Side-chain changes in a nanobody against a Hoylesella oralis protein

The chemical problem at this site was to cover greasy strand residues while accommodating the charged side chains around them, since burying a charge without a partner is costly. The target was a glycosyltransferase 2-like domain-containing protein from Hoylesella oralis, possibly just one domain of it, and the binder was a nanobody. All structures and binding outcomes here were computed, not measured.

Target sequence: MENELGTKVSVIIPVYNSEDTIGQCIESVATQTFGDIEIIVVDDGSNDRSSAVCDKMSEGDKRIIVVHQPNLGRSKARENGVKMARGEWITFVDSDDTLPPIYVRISKLIARIGR

Starting nanobody: QVQLQESGGGLVQPGGSLRLSCAASGSISRILITGWYRQTPGNQRELVATITENGIPYYADSLKGRFTISRENAENTVYLQMNSLKPEDTAIYYCKYVMAGRGLNHDRYWGQGTQVTVSS

Co-folded model of the target and the binder:
């Protein structure tokens, strides 16, 4: 299955205490050359400024949604992000990564949610 | 469009309880997240509680155990049960709805706010 133009992609970013990196991470996703995306940021009960940074960024871009949950771990955060996803394809991004601009456009690691 | 109607605020003594409600009406699409925020003069609006469409609740750490968020899907209404109220809970409380928008957009709606006053 190839990722083509017009395919809707949900980008899921689990976040826990990443106040120094999460802003750059989300910005790198928001500025991808492939723009038909939603950005699901799952705040896994952060107790630093991560939660506030995520919420503020969502105010500036309608494609960003922030899901807050108790600290249940990365796997659970990813699972809860998947449950919220509305794209045909899903990719996961770590909160300390910064993506190159064409990452989503050329990605072939996007898994389909069971339909 | 979407209209939000908040109610349940008011004046209460310390240790008392209030139940806030926020009903959404109009052109309601899929409701993804609902929640409550509060604001005191001179400060930024802060998160109080949220609940997802799948029923996952979240509470700010300082409020854990005293507040309960719930929602009634049939009426598109979210509630905040506030128990053991303290003077520091005095604020304007705002509800927020996040709904599925066009394409993969998320549409955000804010209530106009309801005052909660806990007198010392």
């Amino acid at each position: 299955m190839e990722n083509e133009l017009g395919t809707k992609v949900s980008v899921i970013i689990p976040v826990y205490n990443s106040e120094d990196t999460i802003g750059q991470c989300i910005e790198s996703v928001a500025t991808q050359t492939f723009g038909d995306i939603e950005i699901i940021v799952v705040d896994d009960g952060s107790n630093d400024r991560s939660s506030a940074v995520c919420d503020k960024m969502s105010e500036g871009d309608k494609r960003i949604i922030v899901v807050h949950q108790p600290n249940l771990g990365r796997s659970k955060a990813r699972e809860n992000g998947v449950k919220m996803a509305r794209g045909e394809w899903i990719t996961f991004v770590d909160s300390d990564d910064t993506l190159p601009p064409i990452y989503v456009r050329i990605s072939k690691l996007i898994a389909r949610i069971g339909r | 469009q979407v209209q939000l109607q908040e109610s349940g605020g008011g004046l209460v003594q310390p240790g008392g309880s209030l139940r806030l409600s926020c009903a959404a009406s109009g052109s309601i699409s899929r409701i993804l997240i609902t929640g409550w925020y509060r604001q005191t003069p001179g400060n930024q609006r802060e998160l109080v509680a949220t609940i997802t469409e799948n029923g996952i609740p979240y509470y700010a750490d300082s409020l854990k155990g005293r507040f309960t968020i719930s929602r009634e899907n049939a009426e598109n209404t979210v509630y905040l049960q506030m128990n053991s109220l303290k003077p520091e809970d005095t604020a304007i409380y705002y509800c927020k709805y996040v709904m599925a928008g066009r394409g993969l957009n998320h549409d955000r709606y804010w209530g106009q706010g309801t005052q909660v006053t806990v007198s010392s």

Numbering runs sequentially along each chain, not by an antibody scheme. At the start, the binder's CDR1 lay against target Ile65 and Val67, CDR2 against His68, Gln69 and Asn80, and CDR3 against a patch including Glu38, Lys62 and Arg86. Each mutant was built on, and compared with, the best design so far. Below, changed residues are the binder's and the partners they touch are the target's.

The first mutant combined p.Tyr58Glu in CDR2 with p.His106Leu in CDR3. Tyr58 had rested on His68 and Gln69; His106 had hydrogen-bonded to Glu38, Lys62 and Arg86 and touched Arg63 and Ile65. Computed binding was far weaker, with no reliable pose. Leucine cannot make histidine's side-chain hydrogen bonds, but either change could have been responsible.

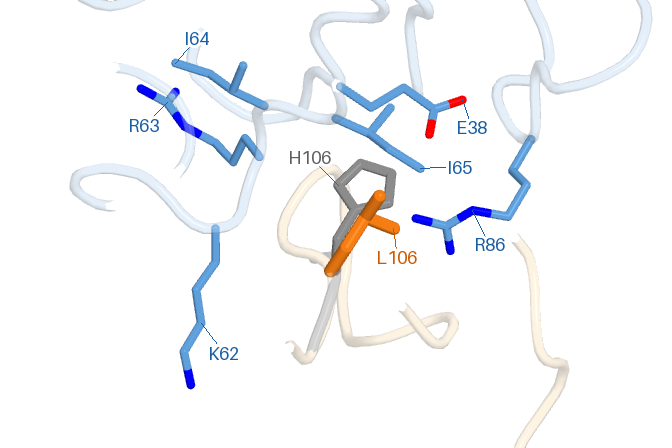
The p.His106Leu change overlaid on the earlier pose near Glu38 and Arg86, with the old side chain gray, the new orange and target residues blue. In every panel, a dashed line is a polar contact in that particular model; the discussion ignores those that don't recur across predictions.

In CDR3, p.Arg108Tyr replaced an arginine that touched Ser58 and hydrogen-bonded to the backbones of Ser58 and Ile64. This was predicted to strengthen binding and was carried forward. Tyrosine kept only the Ile64 bond; a stiffer, neutral side chain may have been cheaper to hold there.

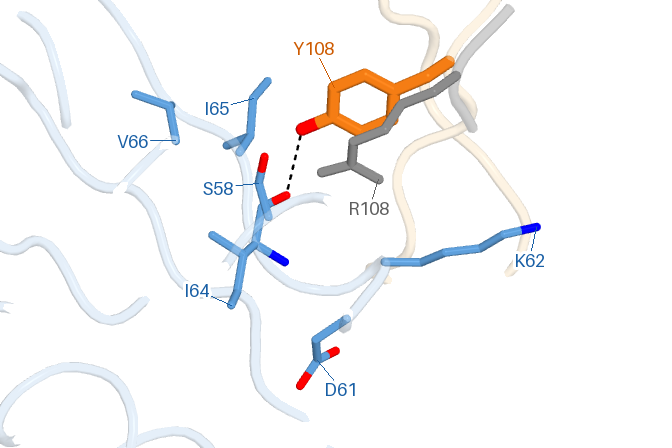
The p.Arg108Tyr change beside Ser58 and Ile64.

Next came p.Thr52Asp in CDR2 and p.Leu104Met in CDR3. Thr52 had grazed Val67 and Met84; Leu104 had nestled among Lys8, Ile37, Glu38 and Arg86. The pair conferred greatly diminished predicted binding, and no dependable pose emerged. A charge near greasy residues, or the loss of leucine's branched shape, might explain it.

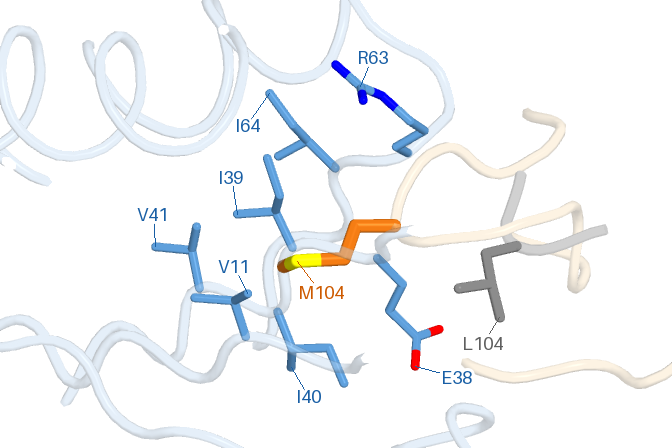
The p.Leu104Met change overlaid on the earlier pose near Glu38 and Arg63.

Two CDR3 changes, p.Gly103Trp and p.Tyr108Met, replaced a glycine whose backbone bonded to Arg86 and the tyrosine bonded to Ile64. Modelled binding went sharply down, leaving the pose uncertain. Tryptophan may have distorted the loop, and methionine lacks a hydroxyl, but their effects could not be separated.

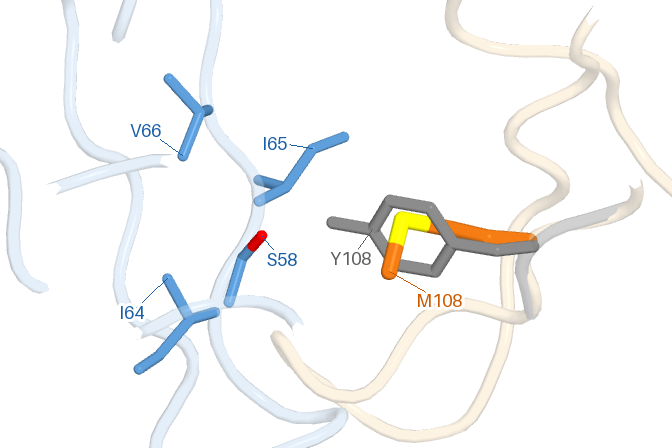
The p.Tyr108Met change overlaid on the earlier pose near Ser58 and Ile64.

Another mutant paired p.Ile33Val in CDR1 with p.His106Tyr. Ile33 had covered Ile65, Val67 and Met84, and His106 had bonded to Glu38, Lys62 and Arg86. This variant was predicted to bind better, and both changes were kept. Val33 touched only lightly, while Tyr106 retained the Glu38 and Lys62 main-chain bonds and spread across Glu38, Arg63, Ile64, Ile65 and Arg86. Binder Ile56 and Ala100 lost packing, and binder Asp107 its salt bridge to Lys62. The broader ring plausibly compensated, though neither change was tested alone.

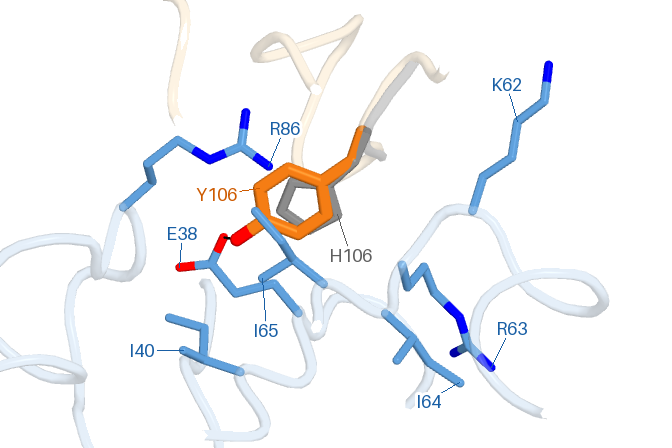
The p.His106Tyr change among Glu38, Arg63, Ile65 and Arg86.

The change p.Tyr58Phe removed the hydroxyl from the ring lying on His68 and Gln69. The model expected binding to hold, and the change was not kept. Phenylalanine made the same contacts, suggesting that the hydroxyl contributed little.

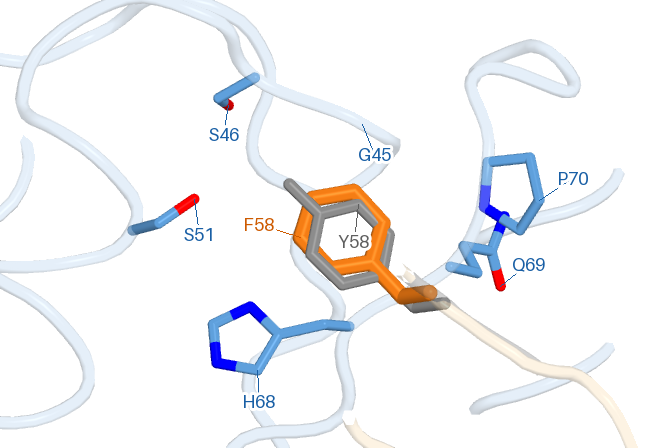
The p.Tyr58Phe change beside His68 and Gln69.

In CDR3, p.Asn105Tyr and p.Tyr106Trp enlarged two neighbors. Asn105 had touched Lys62 and bonded through its backbone to Arg86; Tyr106 had spanned Glu38 to Ile65. Computed binding was much weaker. The loop landed elsewhere, with Tyr105 brushing Thr98 and Trp106 on Thr98 through Pro101, and binder Leu104 left Arg86. The original site probably could not accommodate the combined bulk.

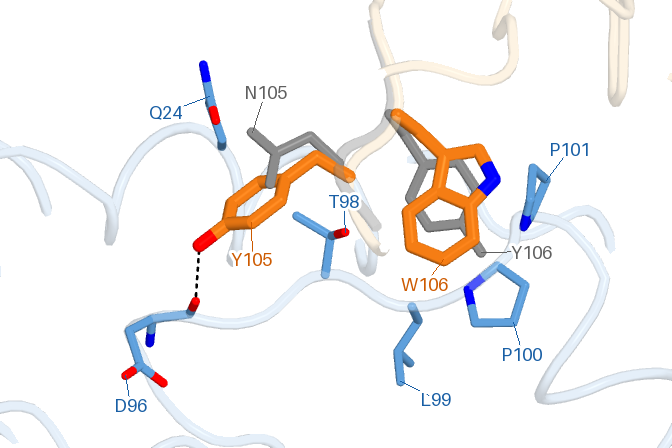
The p.Asn105Tyr and p.Tyr106Trp changes near target Thr98 through Pro101, with the old binder overlaid on the new pose.

Also in CDR3, p.Ala100Pro altered a residue that skimmed Arg86, while p.Tyr108Arg reversed the earlier change at the Ile64 contact. They were predicted to leave binding about unchanged and were set aside. Proline still skimmed Arg86, and arginine regained its Ser58 and Ile64 bonds. Tyrosine's earlier advantage may have depended on context, or proline may have offset its loss.

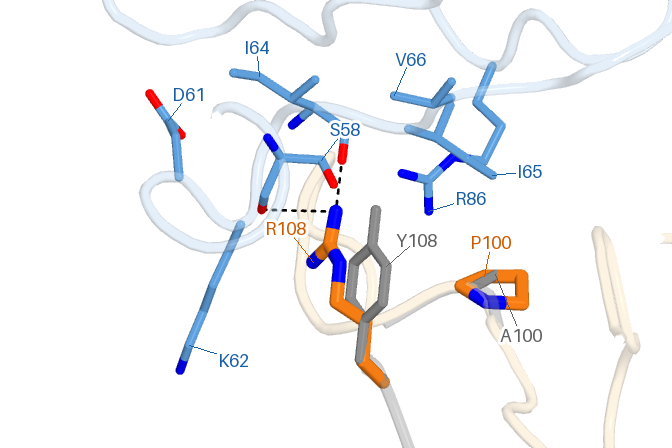
The p.Ala100Pro and p.Tyr108Arg changes with Ser58, Ile64 and Arg86.

With p.Tyr58Asn, a small amide replaced the ring on His68 and Gln69. This conferred greatly diminished predicted binding and no trustworthy pose. Asparagine perhaps gave up the ring's packing with nothing nearby to make up for it.

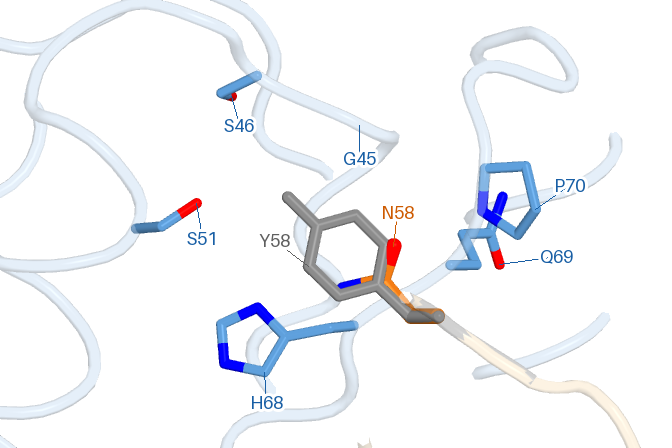
The p.Tyr58Asn change overlaid on the earlier pose near His68 and Gln69.

The CDR2 pair p.Thr50Asn and p.Tyr58Ser replaced a threonine that grazed His68 and the same ring. Modelled binding stayed roughly flat, so neither was kept. Asn50 touched His68 and bonded to its backbone; Ser58 of the binder touched His68 and Gln69 and bonded to the Gln69 backbone. Binder Leu32 lost Met84. The new hydrogen bonds may have substituted for aromatic packing.

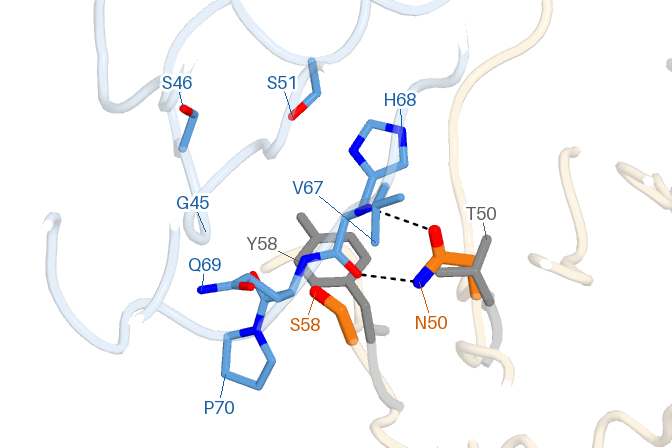
The p.Thr50Asn and p.Tyr58Ser changes beside His68 and Gln69.

Then p.Tyr58Phe was combined with p.Leu104Tyr, altering the ring on His68 and Gln69 and the leucine among Lys8, Ile37, Glu38 and Arg86. This variant was predicted to bind worse. Phe58 added Gly45, but Tyr104 packed only against Lys8, keeping its backbone bond to Arg86 while binder Gly103 lost its own. Since p.Tyr58Phe alone had been neutral, a poor fit of Tyr104 was the likelier cause.

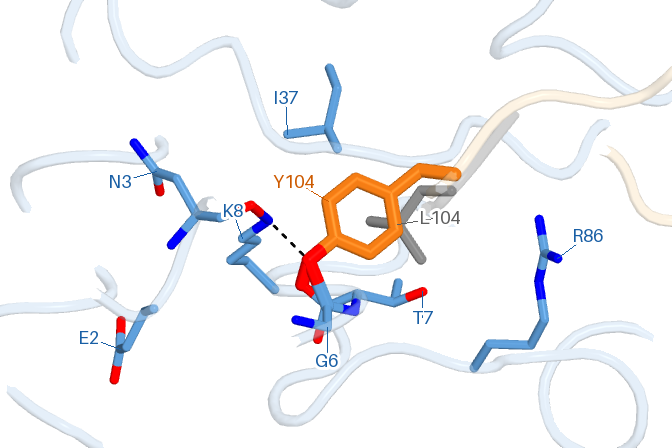
The p.Leu104Tyr change near Lys8, Ile37 and Arg86.

In another mutant, p.Leu104Tyr replaced that well-surrounded leucine alongside p.Arg30Met in CDR1, where arginine had brushed Lys83, Met84 and Arg86. The model expected binding to fall steeply. Met30 found no lasting partner, and Tyr104 held only Arg86. Binder Tyr58 gained Gly45 and Pro70, but binder Leu32 lost Met84 and Gly103 again lost its bond. The ring seemed ill suited to leucine's niche, though Met30 may have added to the damage.

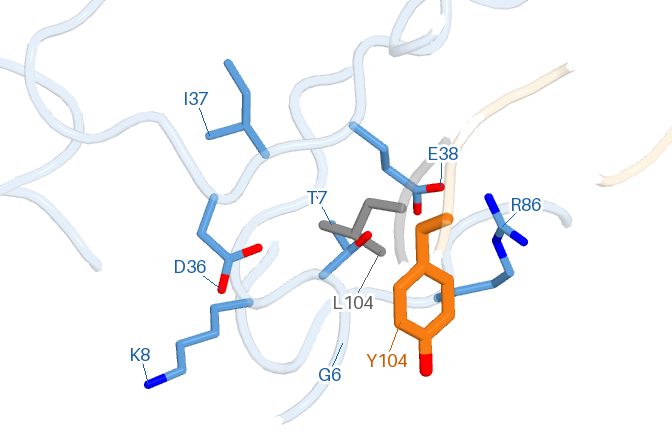
The p.Leu104Tyr change near Lys8, Glu38 and Arg86.

The changes p.Leu32Met in CDR1 and p.Pro57Ile in CDR2 replaced a leucine on Ile65 and Met84 and a proline grazing Pro70. Computed binding was tighter, and both were carried forward. Met32 lay against Met84 and Arg86, while Ile57 still only grazed Pro70. Binder Val33 now packed against Ile65, and binder Ile56 regained Asn80. Either change may have helped these loops settle.

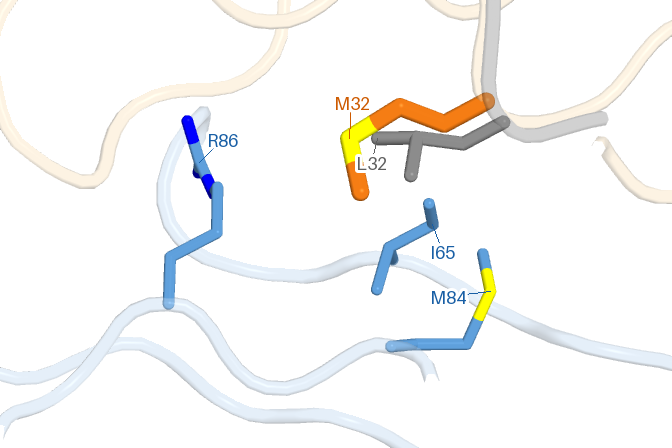
The p.Leu32Met change among Ile65, Met84 and Arg86.

In CDR2, p.Glu53Gly removed a side chain that brushed Met84, and p.Tyr58Phe again altered the ring on His68 and Gln69. They were predicted to leave binding essentially unchanged and were dropped. Gly53 made no persistent contact, Phe58 kept both partners, and binder Met32 traded Arg86 for Ile65. The glutamate had apparently offered little.

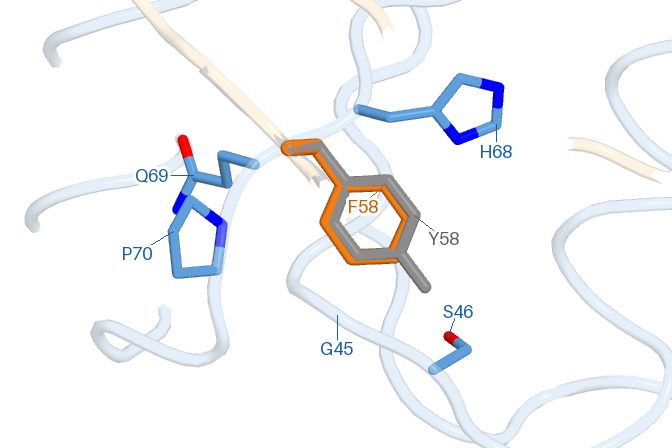
The p.Tyr58Phe change near Gly45, His68 and Gln69.

The single change p.Asn105Leu replaced the CDR3 residue that touched Lys62 and bonded through its backbone to Arg86. It conferred greatly diminished predicted binding, without a credible pose. Leucine has the same backbone groups, so those contacts did not explain the loss; asparagine may have supported the loop's shape.

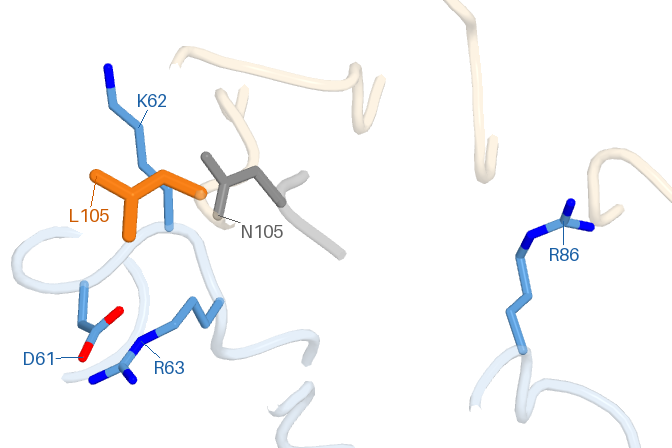
The p.Asn105Leu change near Lys62 and Arg86.

In CDR2, p.Asn54Arg lengthened a residue that lightly touched Lys83 and Met84. Modelled binding was about flat, and asparagine stayed. Arginine leaned on Lys83 and bonded to its backbone, while binder Met32 again traded Arg86 for Ile65. Nearby positive charge may have offset the new bond.

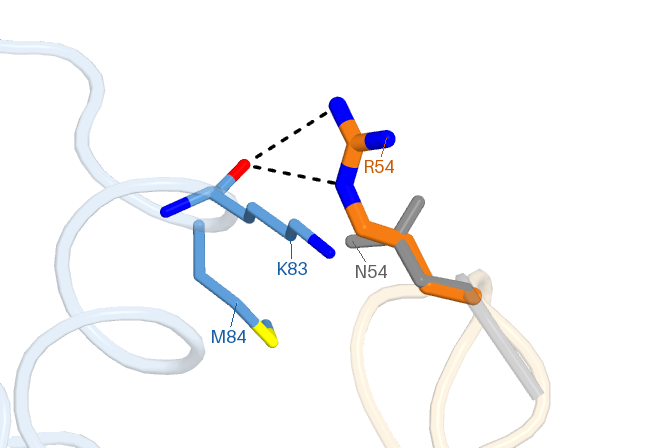
The p.Asn54Arg change beside Lys83 and Met84.

The change p.Tyr106Phe removed the hydroxyl that bonded to Glu38. This variant was predicted to bind about equally well and was not adopted. Phenylalanine lost that bond but kept the ring's packing and the Lys62 main-chain bond; binder Met32 lost Arg86. The ring's fit therefore seemed to matter more than its hydroxyl.

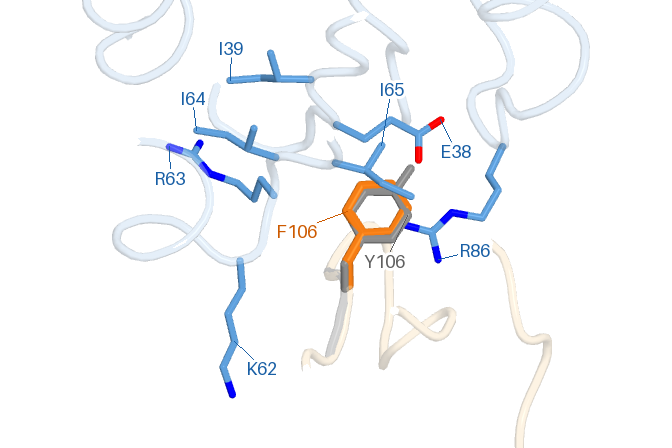
The p.Tyr106Phe change among Glu38, Arg63, Ile65 and Arg86.

The best design overall carried p.Leu32Met, p.Ile33Val, p.Pro57Ile, p.His106Tyr and p.Arg108Tyr. It was predicted to bind far better than the start, with a confidently modelled interface.

Final nanobody: QVQLQESGGGLVQPGGSLRLSCAASGSISRIMVTGWYRQTPGNQRELVATITENGIIYYADSLKGRFTISRENAENTVYLQMNSLKPEDTAIYYCKYVMAGRGLNYDYYWGQGTQVTVSS

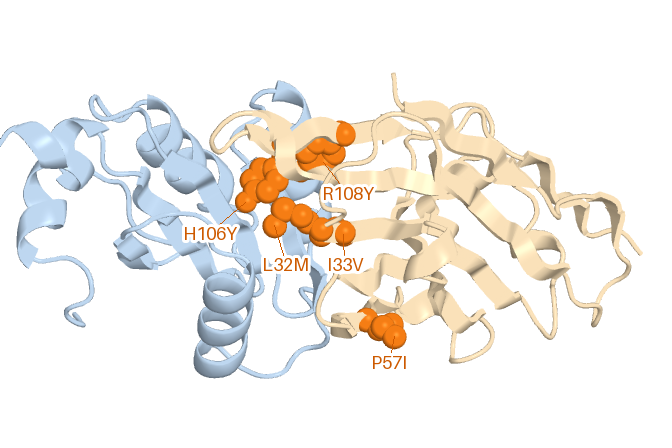
The final complex, target pale blue and binder pale orange, with side chains that differ from the start as orange spheres.

The predictions favored a CDR3 with Gly103, Leu104 and Asn105 presenting their backbones to target Arg86, and the branched leucine fitted against target Lys8, Ile37 and Glu38. They favored tyrosine or phenylalanine at binder position 106, over target Arg63 through Ile65, and a hydrogen-bond donor at 108, tyrosine or arginine, for the target's Ile64 backbone. Nonpolar binder residues at 32, 33 and 98 covered target Met84 and Ile65. Target His68 and Gln69 accepted an aromatic ring at binder position 58, or serine there together with Asn50. In the framework, binder Leu47 also touched target His68, and Tyr37 bonded to target Asp55.

The predictions disfavored leucine at 105, asparagine alone at 58, and mutants that added bulk anywhere from 103 to 105, although those all carried a second change. Altering the lightly engaged positions 53 and 54 brought no predicted gain.